Biochemist: What surface does the binder cover on our target, a ricin B lectin domain-containing protein from an unclassified Streptomyces?

The target sequence is: MNRIARTAIWASALSLAGLAATAGQAQAVTGFQIQNKATGLCLAGTVDSPGHAAQIYEAPCGSSNTQRWANTKSNFVMTAGGLVSLCMSADSYGGVFTAGCGASSTWGQDWKVDSLNGSYTNFYNENKGCYLQVIGGEAACTPGWTGDSKQFRVYWG

The starting 71-residue minibinder is: SMTLEEKIARYFELYREIRPAFLEKARRDAEAAGKPFNFHDSSSEAEEALIEFLKALGIPELERLHKDIYG

Structural biologist: It covers a patch of strands and loops that mixes aromatic, aliphatic and charged side chains, using three helices and a loop. Every structure and binding outcome here is a computer prediction rather than a measurement.

Biochemist: What happens if binder Phe12 goes to Ile and Tyr15 to Trp, both in the first helix?

Structural biologist: The modelled interaction gets much weaker. Phe12 originally rests on target Gly94, Ile135, Ala140 and Thr142, while Tyr15 hydrogen-bonds to target Asp91. The variant cannot be placed reliably, and neither swap can be blamed alone.

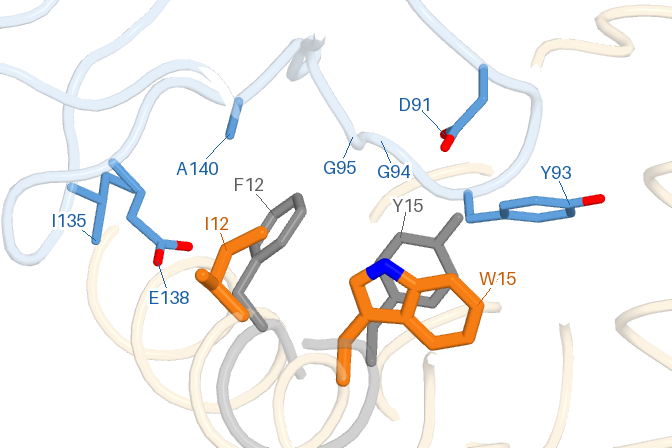
Phe12 to Ile and Tyr15 to Trp near target Asp91, Tyr93 and Ile135, with old side chains gray, new ones orange and target residues blue. Each close-up shows one of several predicted models, with close polar atoms joined by dashes; the description keeps to bonds found in a majority of the models.

Biochemist: And Tyr11 to Arg, in the same helix?

Structural biologist: That is predicted to diminish binding sharply. Tyr11 lies against target Tyr93 and hydrogen-bonds to its backbone. Flexible arginine may be a poor substitute for that ring, though its placement is uncertain.

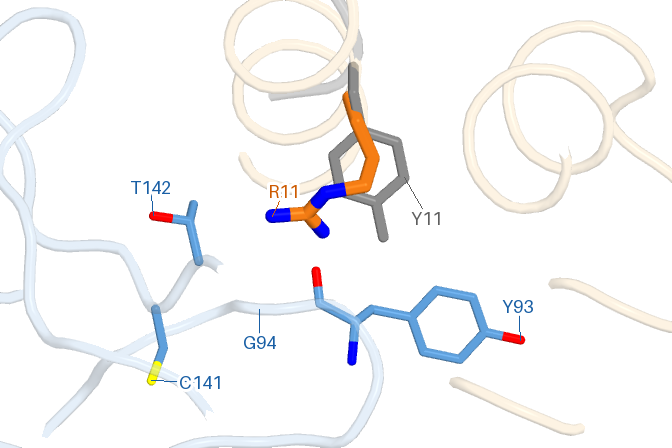
Tyr11 to Arg, overlaid on the earlier pose beside target Tyr93 and Gly94.

Biochemist: What about Arg19 to Val, further along?

Structural biologist: It is a far poorer predicted binder, with no dependable pose. Arg19 forms a salt bridge with target Asp91 and leans on Phe97. Valine lacks both the charge and the reach, which probably explains the drop.

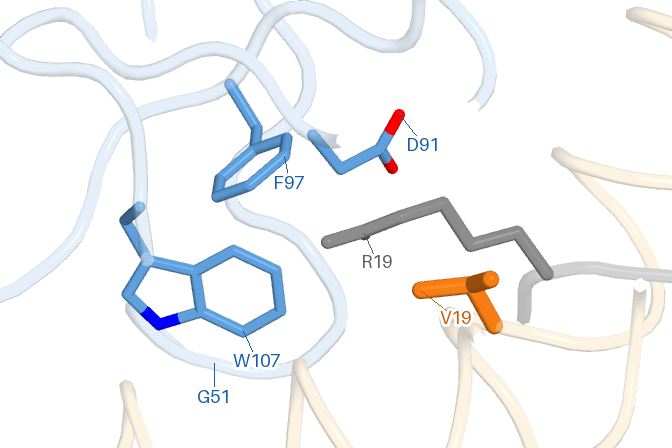
Arg19 to Val, superimposed on the earlier pose near target Asp91 and Phe97.

Biochemist: How does Phe37 to Trp fare in the binder's loop?

Structural biologist: It is predicted to weaken binding greatly. Phe37 touches target Gly51, and the larger ring may not fit there, but the variant's position is too uncertain to tell.

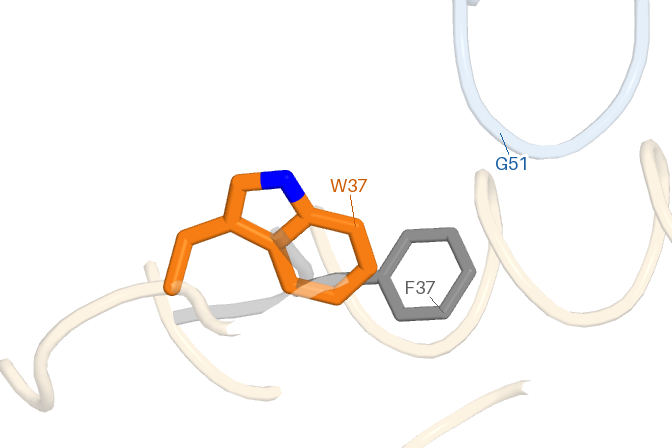
Phe37 to Trp, overlaid on the earlier pose by target Gly51.

Biochemist: Suppose the first helix takes Arg19 to Phe and Glu24 to Asp.

Structural biologist: The modelled interaction becomes far weaker, leaving no trustworthy arrangement. Glu24 only grazes target His52. Phenylalanine, like valine, cannot replace the salt bridge to target Asp91, so I suspect that swap, although this round doesn't isolate it.

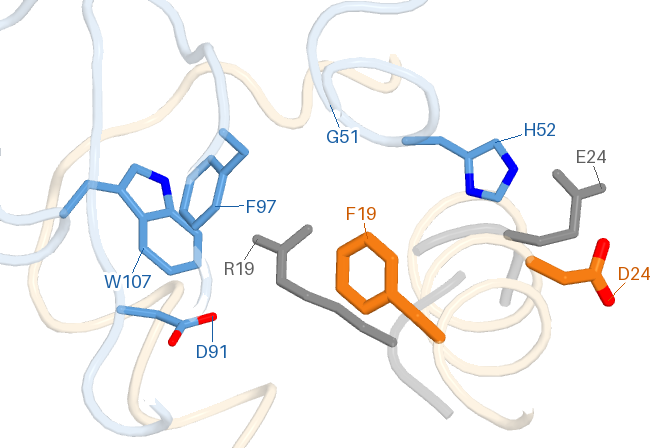
Arg19 to Phe and Glu24 to Asp, laid over the earlier pose near target His52, Asp91 and Phe97.

Biochemist: What does Phe12 to Tyr do alone?

Structural biologist: It makes a much poorer predicted binder, without a reliable fit. Tyrosine adds only a hydroxyl, but burying a polar group near target Ile135 and Ala140 could be costly unless it finds a hydrogen-bond partner.

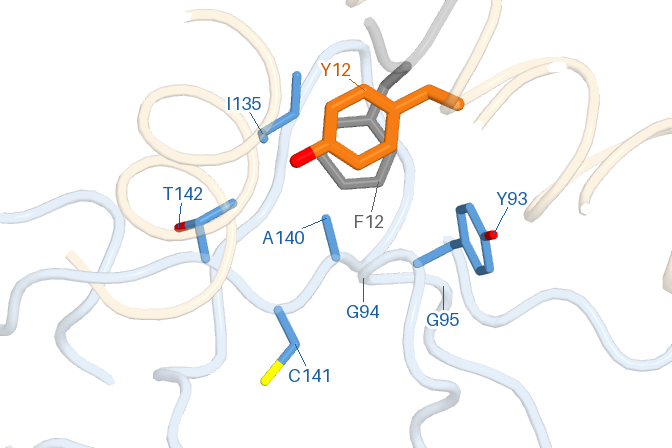
Phe12 to Tyr, overlaid on the earlier pose among target Gly94, Ile135, Ala140 and Thr142.

Biochemist: And Phe39 to Tyr in the loop, with Leu50 to Ile in the second helix?

Structural biologist: Together they are predicted to diminish binding severely, so the start remains the best design so far. Phe39 contacts target Trp107, and Leu50 target Asp91. The added hydroxyl or altered branching might interfere, but there is no credible pose to judge from.

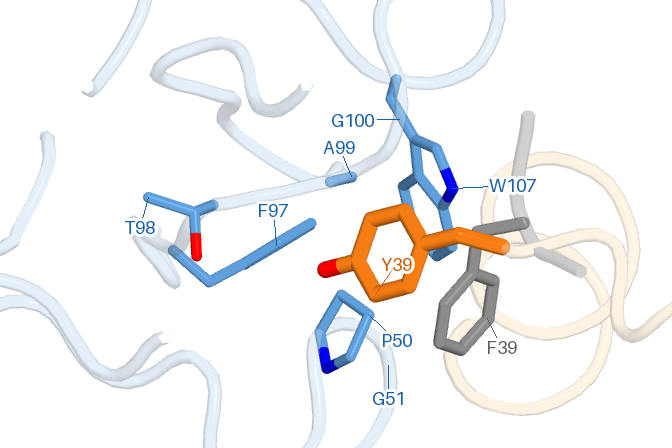
Phe39 to Tyr, superimposed on the earlier pose near target Phe97 and Trp107.

Biochemist: What about Glu47 to His in the second helix and Tyr70 to Met in the third?

Structural biologist: The modelled interaction gets weaker. Glu47 hydrogen-bonds to target Ser92 and pairs with Lys128, whereas histidine meets target Phe97. Methionine keeps only target Pro143 among Tyr70's partners, losing a hydrogen bond to the Cys141 backbone. The binder also shifts, separating its Arg19 from target Asp91. Either swap could be responsible.

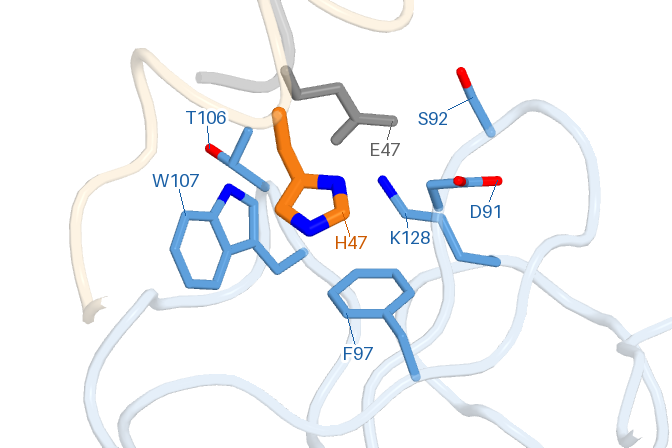
Glu47 to His, with target Ser92, Phe97 and Lys128.

Biochemist: How about Ser44 to Pro, in the second helix?

Structural biologist: That is predicted to boost binding, and it is carried forward. Serine merely brushes target Ser104 and Thr106, while proline sits against Trp107, plausibly a good match for its nonpolar ring. In the binder's loop, Phe39 gains target His52, Ala53 and Ala54, and Phe37 leaves target Gly51.

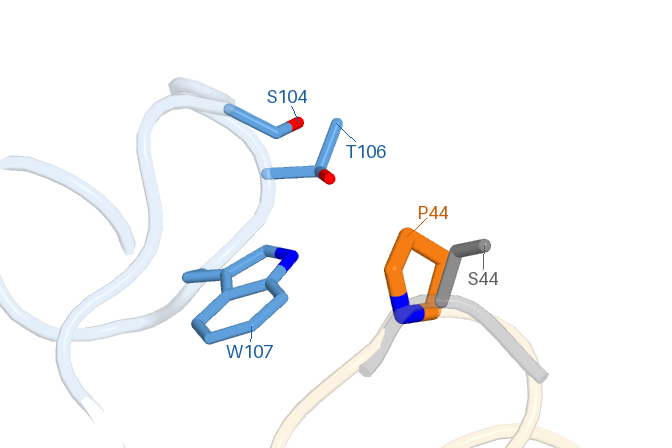
Ser44 to Pro beside target Ser104, Thr106 and Trp107.

Biochemist: And Ala46 to Arg, in that same helix?

Structural biologist: It is a better predicted binder and becomes the best design so far. Neither side chain touches the target consistently in this comparison, so the contacts don't explain the gain.

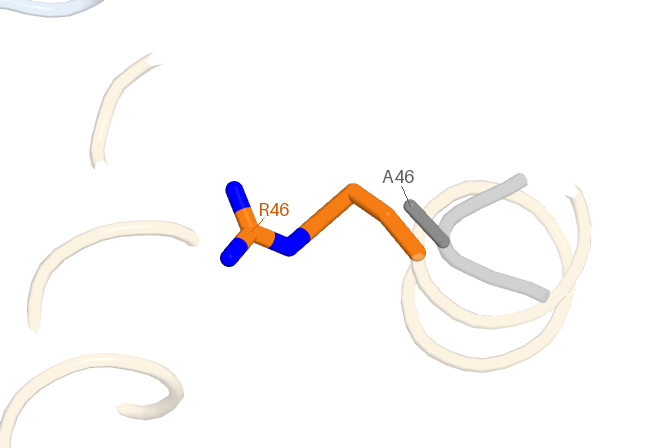
Ala46 to Arg, with no target residue close enough to draw.

Biochemist: Back in the first helix, what does Tyr15 to Glu do?

Structural biologist: It is predicted to weaken binding. The hydrogen bond to target Asp91 disappears, and glutamate hardly reaches target Tyr93. Binder Arg19 also loses target Ala53 and Phe97. Removing the ring and putting a negative charge near an aspartate may both contribute.

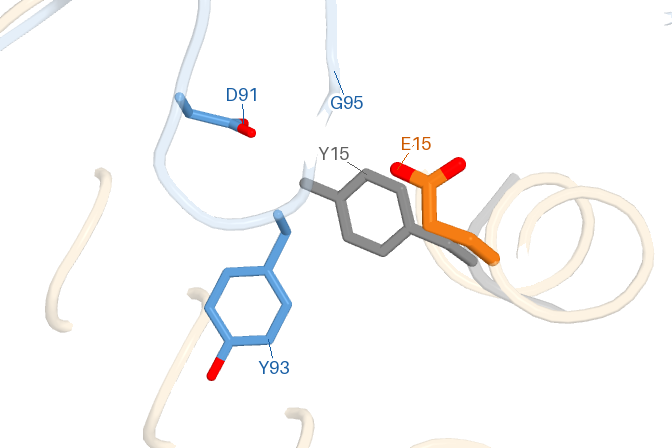
Tyr15 to Glu near target Asp91, Tyr93 and Gly95.

Biochemist: What about His40 to Asp, in the loop?

Structural biologist: Predicted binding is about the same, and histidine stays. Aspartate keeps the backbone hydrogen bond with target Gly100 but sheds contacts including Leu86, Thr98 and Ala99. Binder Tyr15 loses contacts too. Gains elsewhere, including a salt bridge from binder Arg19 to target Glu138, may compensate.

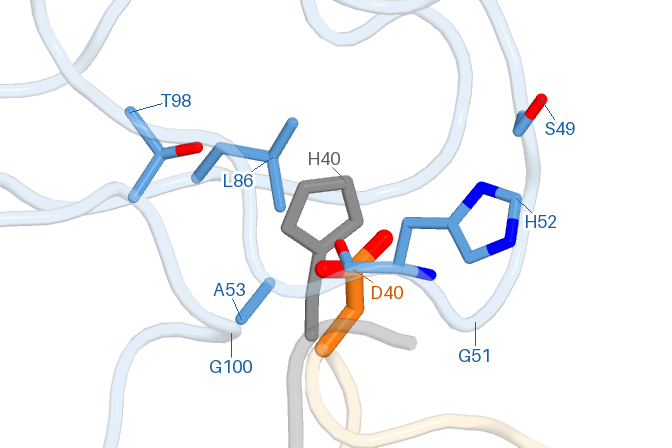
His40 to Asp, with target Leu86, Thr98 and Gly100.

Biochemist: Suppose Phe12 goes to Trp and, in the loop, Ser42 to Gln.

Structural biologist: The pair gives a poorer predicted binder. Tryptophan adds a hydrogen bond to the target's Ile135 backbone but loses Thr142, and binder Arg16 loses its bonds to the target backbone at Ile135 and Glu138. Glutamine gives up Ser42's hydrogen bond to target Gly100. The bigger ring may crowd Arg16, but either swap could matter.

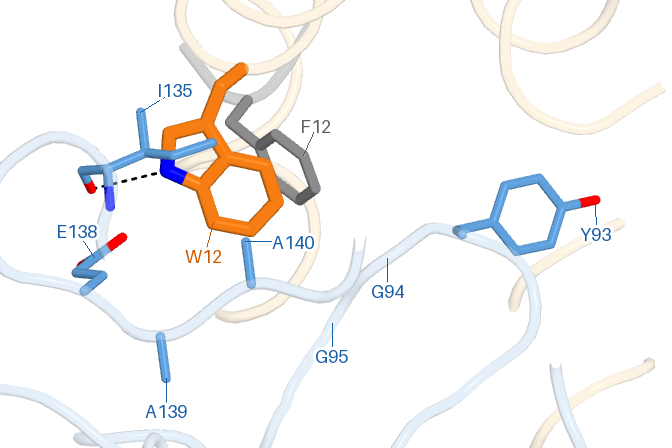
Phe12 to Trp among target Gly94, Ile135, Glu138 and Ala140.

Biochemist: And Ile8 to Leu, early in the first helix?

Structural biologist: The modelled interaction is essentially unchanged, so isoleucine remains. Leucine keeps target Thr142 and adds Ile135. Perhaps offsetting that, binder Arg19 loses its salt bridge to target Asp91, and binder His66 its hydrogen bond to target Ser92.

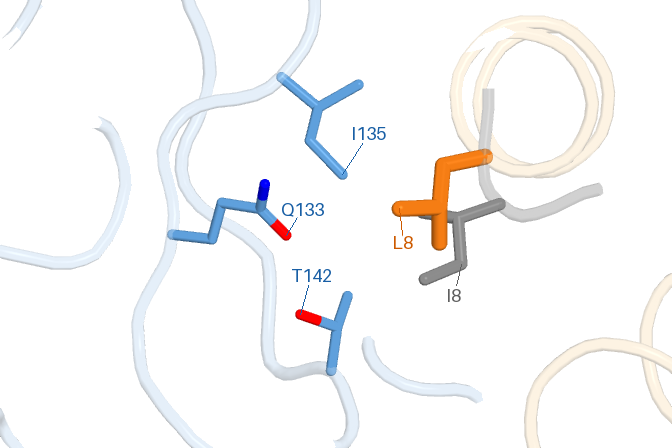
Ile8 to Leu near target Gln133, Ile135 and Thr142.

Biochemist: What comes of Phe39 to Val in the loop, with Leu54 to Val in the second helix?

Structural biologist: They are predicted to strengthen binding, and both are kept. Val39 retains target His52 and Ala53, and Val54 still meets target Tyr93. Binder His40 gains target Ala54 and a hydrogen bond to Thr98, while binder Ile8 reaches target Ile135. Smaller side chains may let their neighbours settle, though neither swap earns the credit alone.

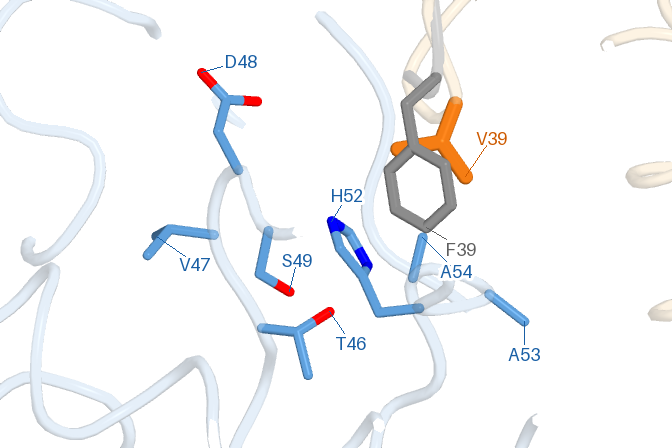
Phe39 to Val beside target His52, Ala53 and Ala54.

Biochemist: How does Ile69 to Tyr fare in the third helix?

Structural biologist: The modelled interaction gets weaker. Both residues rest on target Pro143, but binder Tyr70 trades target Thr142 for Tyr93 and Gly94, and binder Ile8 loses target Ile135. The extra bulk seems to disturb nearby packing.

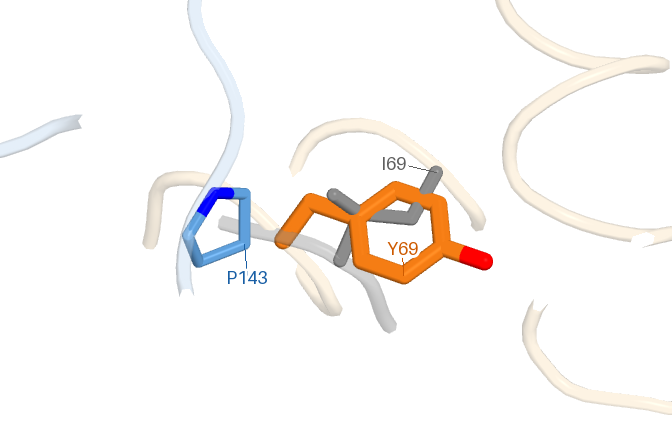
Ile69 to Tyr next to target Pro143.

Biochemist: What about Ile8 to Tyr together with Pro44 to Met?

Structural biologist: Predicted binding holds about level, and neither is adopted. Tyrosine keeps target Ile135 and Thr142, adding Gln133 and a hydrogen bond to the Pro143 backbone. Methionine lies against target Thr106, which proline by now only skims. Extra contacts need not improve a design.

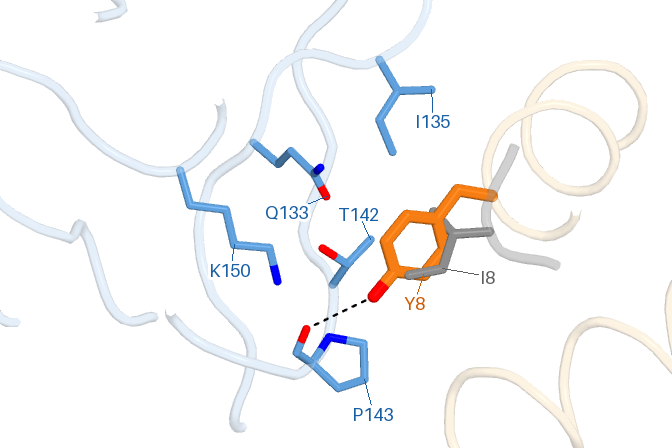
Ile8 to Tyr, with target Gln133, Ile135, Thr142 and Pro143.

Biochemist: And Ile8 to Leu, now that both valines are present?

Structural biologist: Again the modelled interaction hardly changes, and isoleucine stays. Both side chains cover target Ile135 and Thr142, suggesting either shape serves, although binder His66 loses its bond to the target's Ser92 backbone.

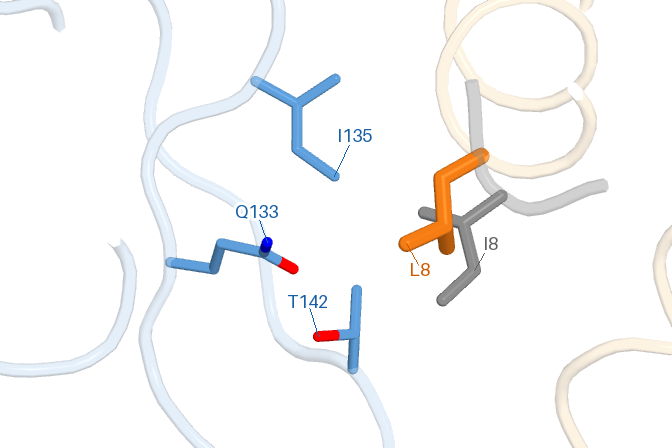
Ile8 to Leu beside target Ile135 and Thr142.

Biochemist: What does Tyr15 to Arg do in the first helix?

Structural biologist: It is predicted to diminish binding greatly. Arginine replaces the hydrogen bond to target Asp91 with a salt bridge and bonds to the Tyr93 backbone. However, binder Arg16 loses its salt bridge to target Glu138 and its bonds to the Glu138 and Ala139 backbone. An attractive local pairing apparently comes at its neighbour's expense.

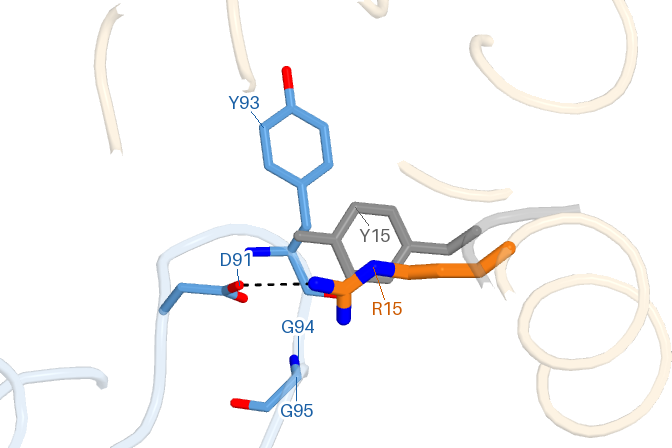
Tyr15 to Arg near target Asp91 and Tyr93.

Biochemist: Which design comes out best overall?

Structural biologist: The one carrying Ser44 to Pro, Ala46 to Arg, Phe39 to Val and Leu54 to Val. It is a far better predicted binder than the start, with a confidently modelled interface in which Arg46 does lie against target Trp107.

Its sequence is: SMTLEEKIARYFELYREIRPAFLEKARRDAEAAGKPFNVHDSSPEREEALIEFVKALGIPELERLHKDIYG

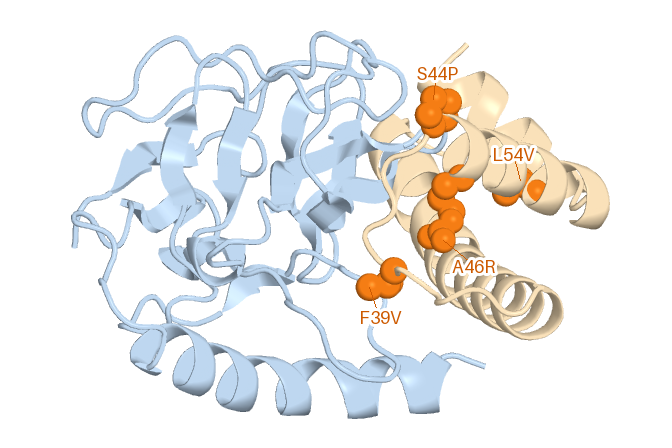
The whole final complex, with the target pale blue, the binder pale orange and side chains that differ from the start as orange spheres.

Biochemist: So what does this target want from a binder?

Structural biologist: The predictions favor a first helix with closely fitted aromatics: Tyr11 against target Tyr93, Phe12 on target Ile135 and Ala140, and neutral Tyr15 hydrogen-bonding to target Asp91. Beside them, binder Arg16 and Arg19 supply long, positive side chains for target Glu138 and Asp91, though Arg16 is never swapped itself.

In the loop, they favor Phe37 over tryptophan, with Val39 by target His52 and Ala53, and Ser42 bonding to target Gly100. In the other helices they favor Pro44, Arg46, Val54 and Ile69, with acidic Glu47 facing target Lys128 and Tyr70 bonding to the target backbone. Support for the valines, Ser42, Glu47 and Tyr70 comes from paired swaps. Binder positions 8 and 40 appear more tolerant.

The predictions argue against a charge at binder position 15, replacing the rings at 11 or 12, removing Arg19, or adding bulk at 69. They favor judging each new contact by what its neighbours lose.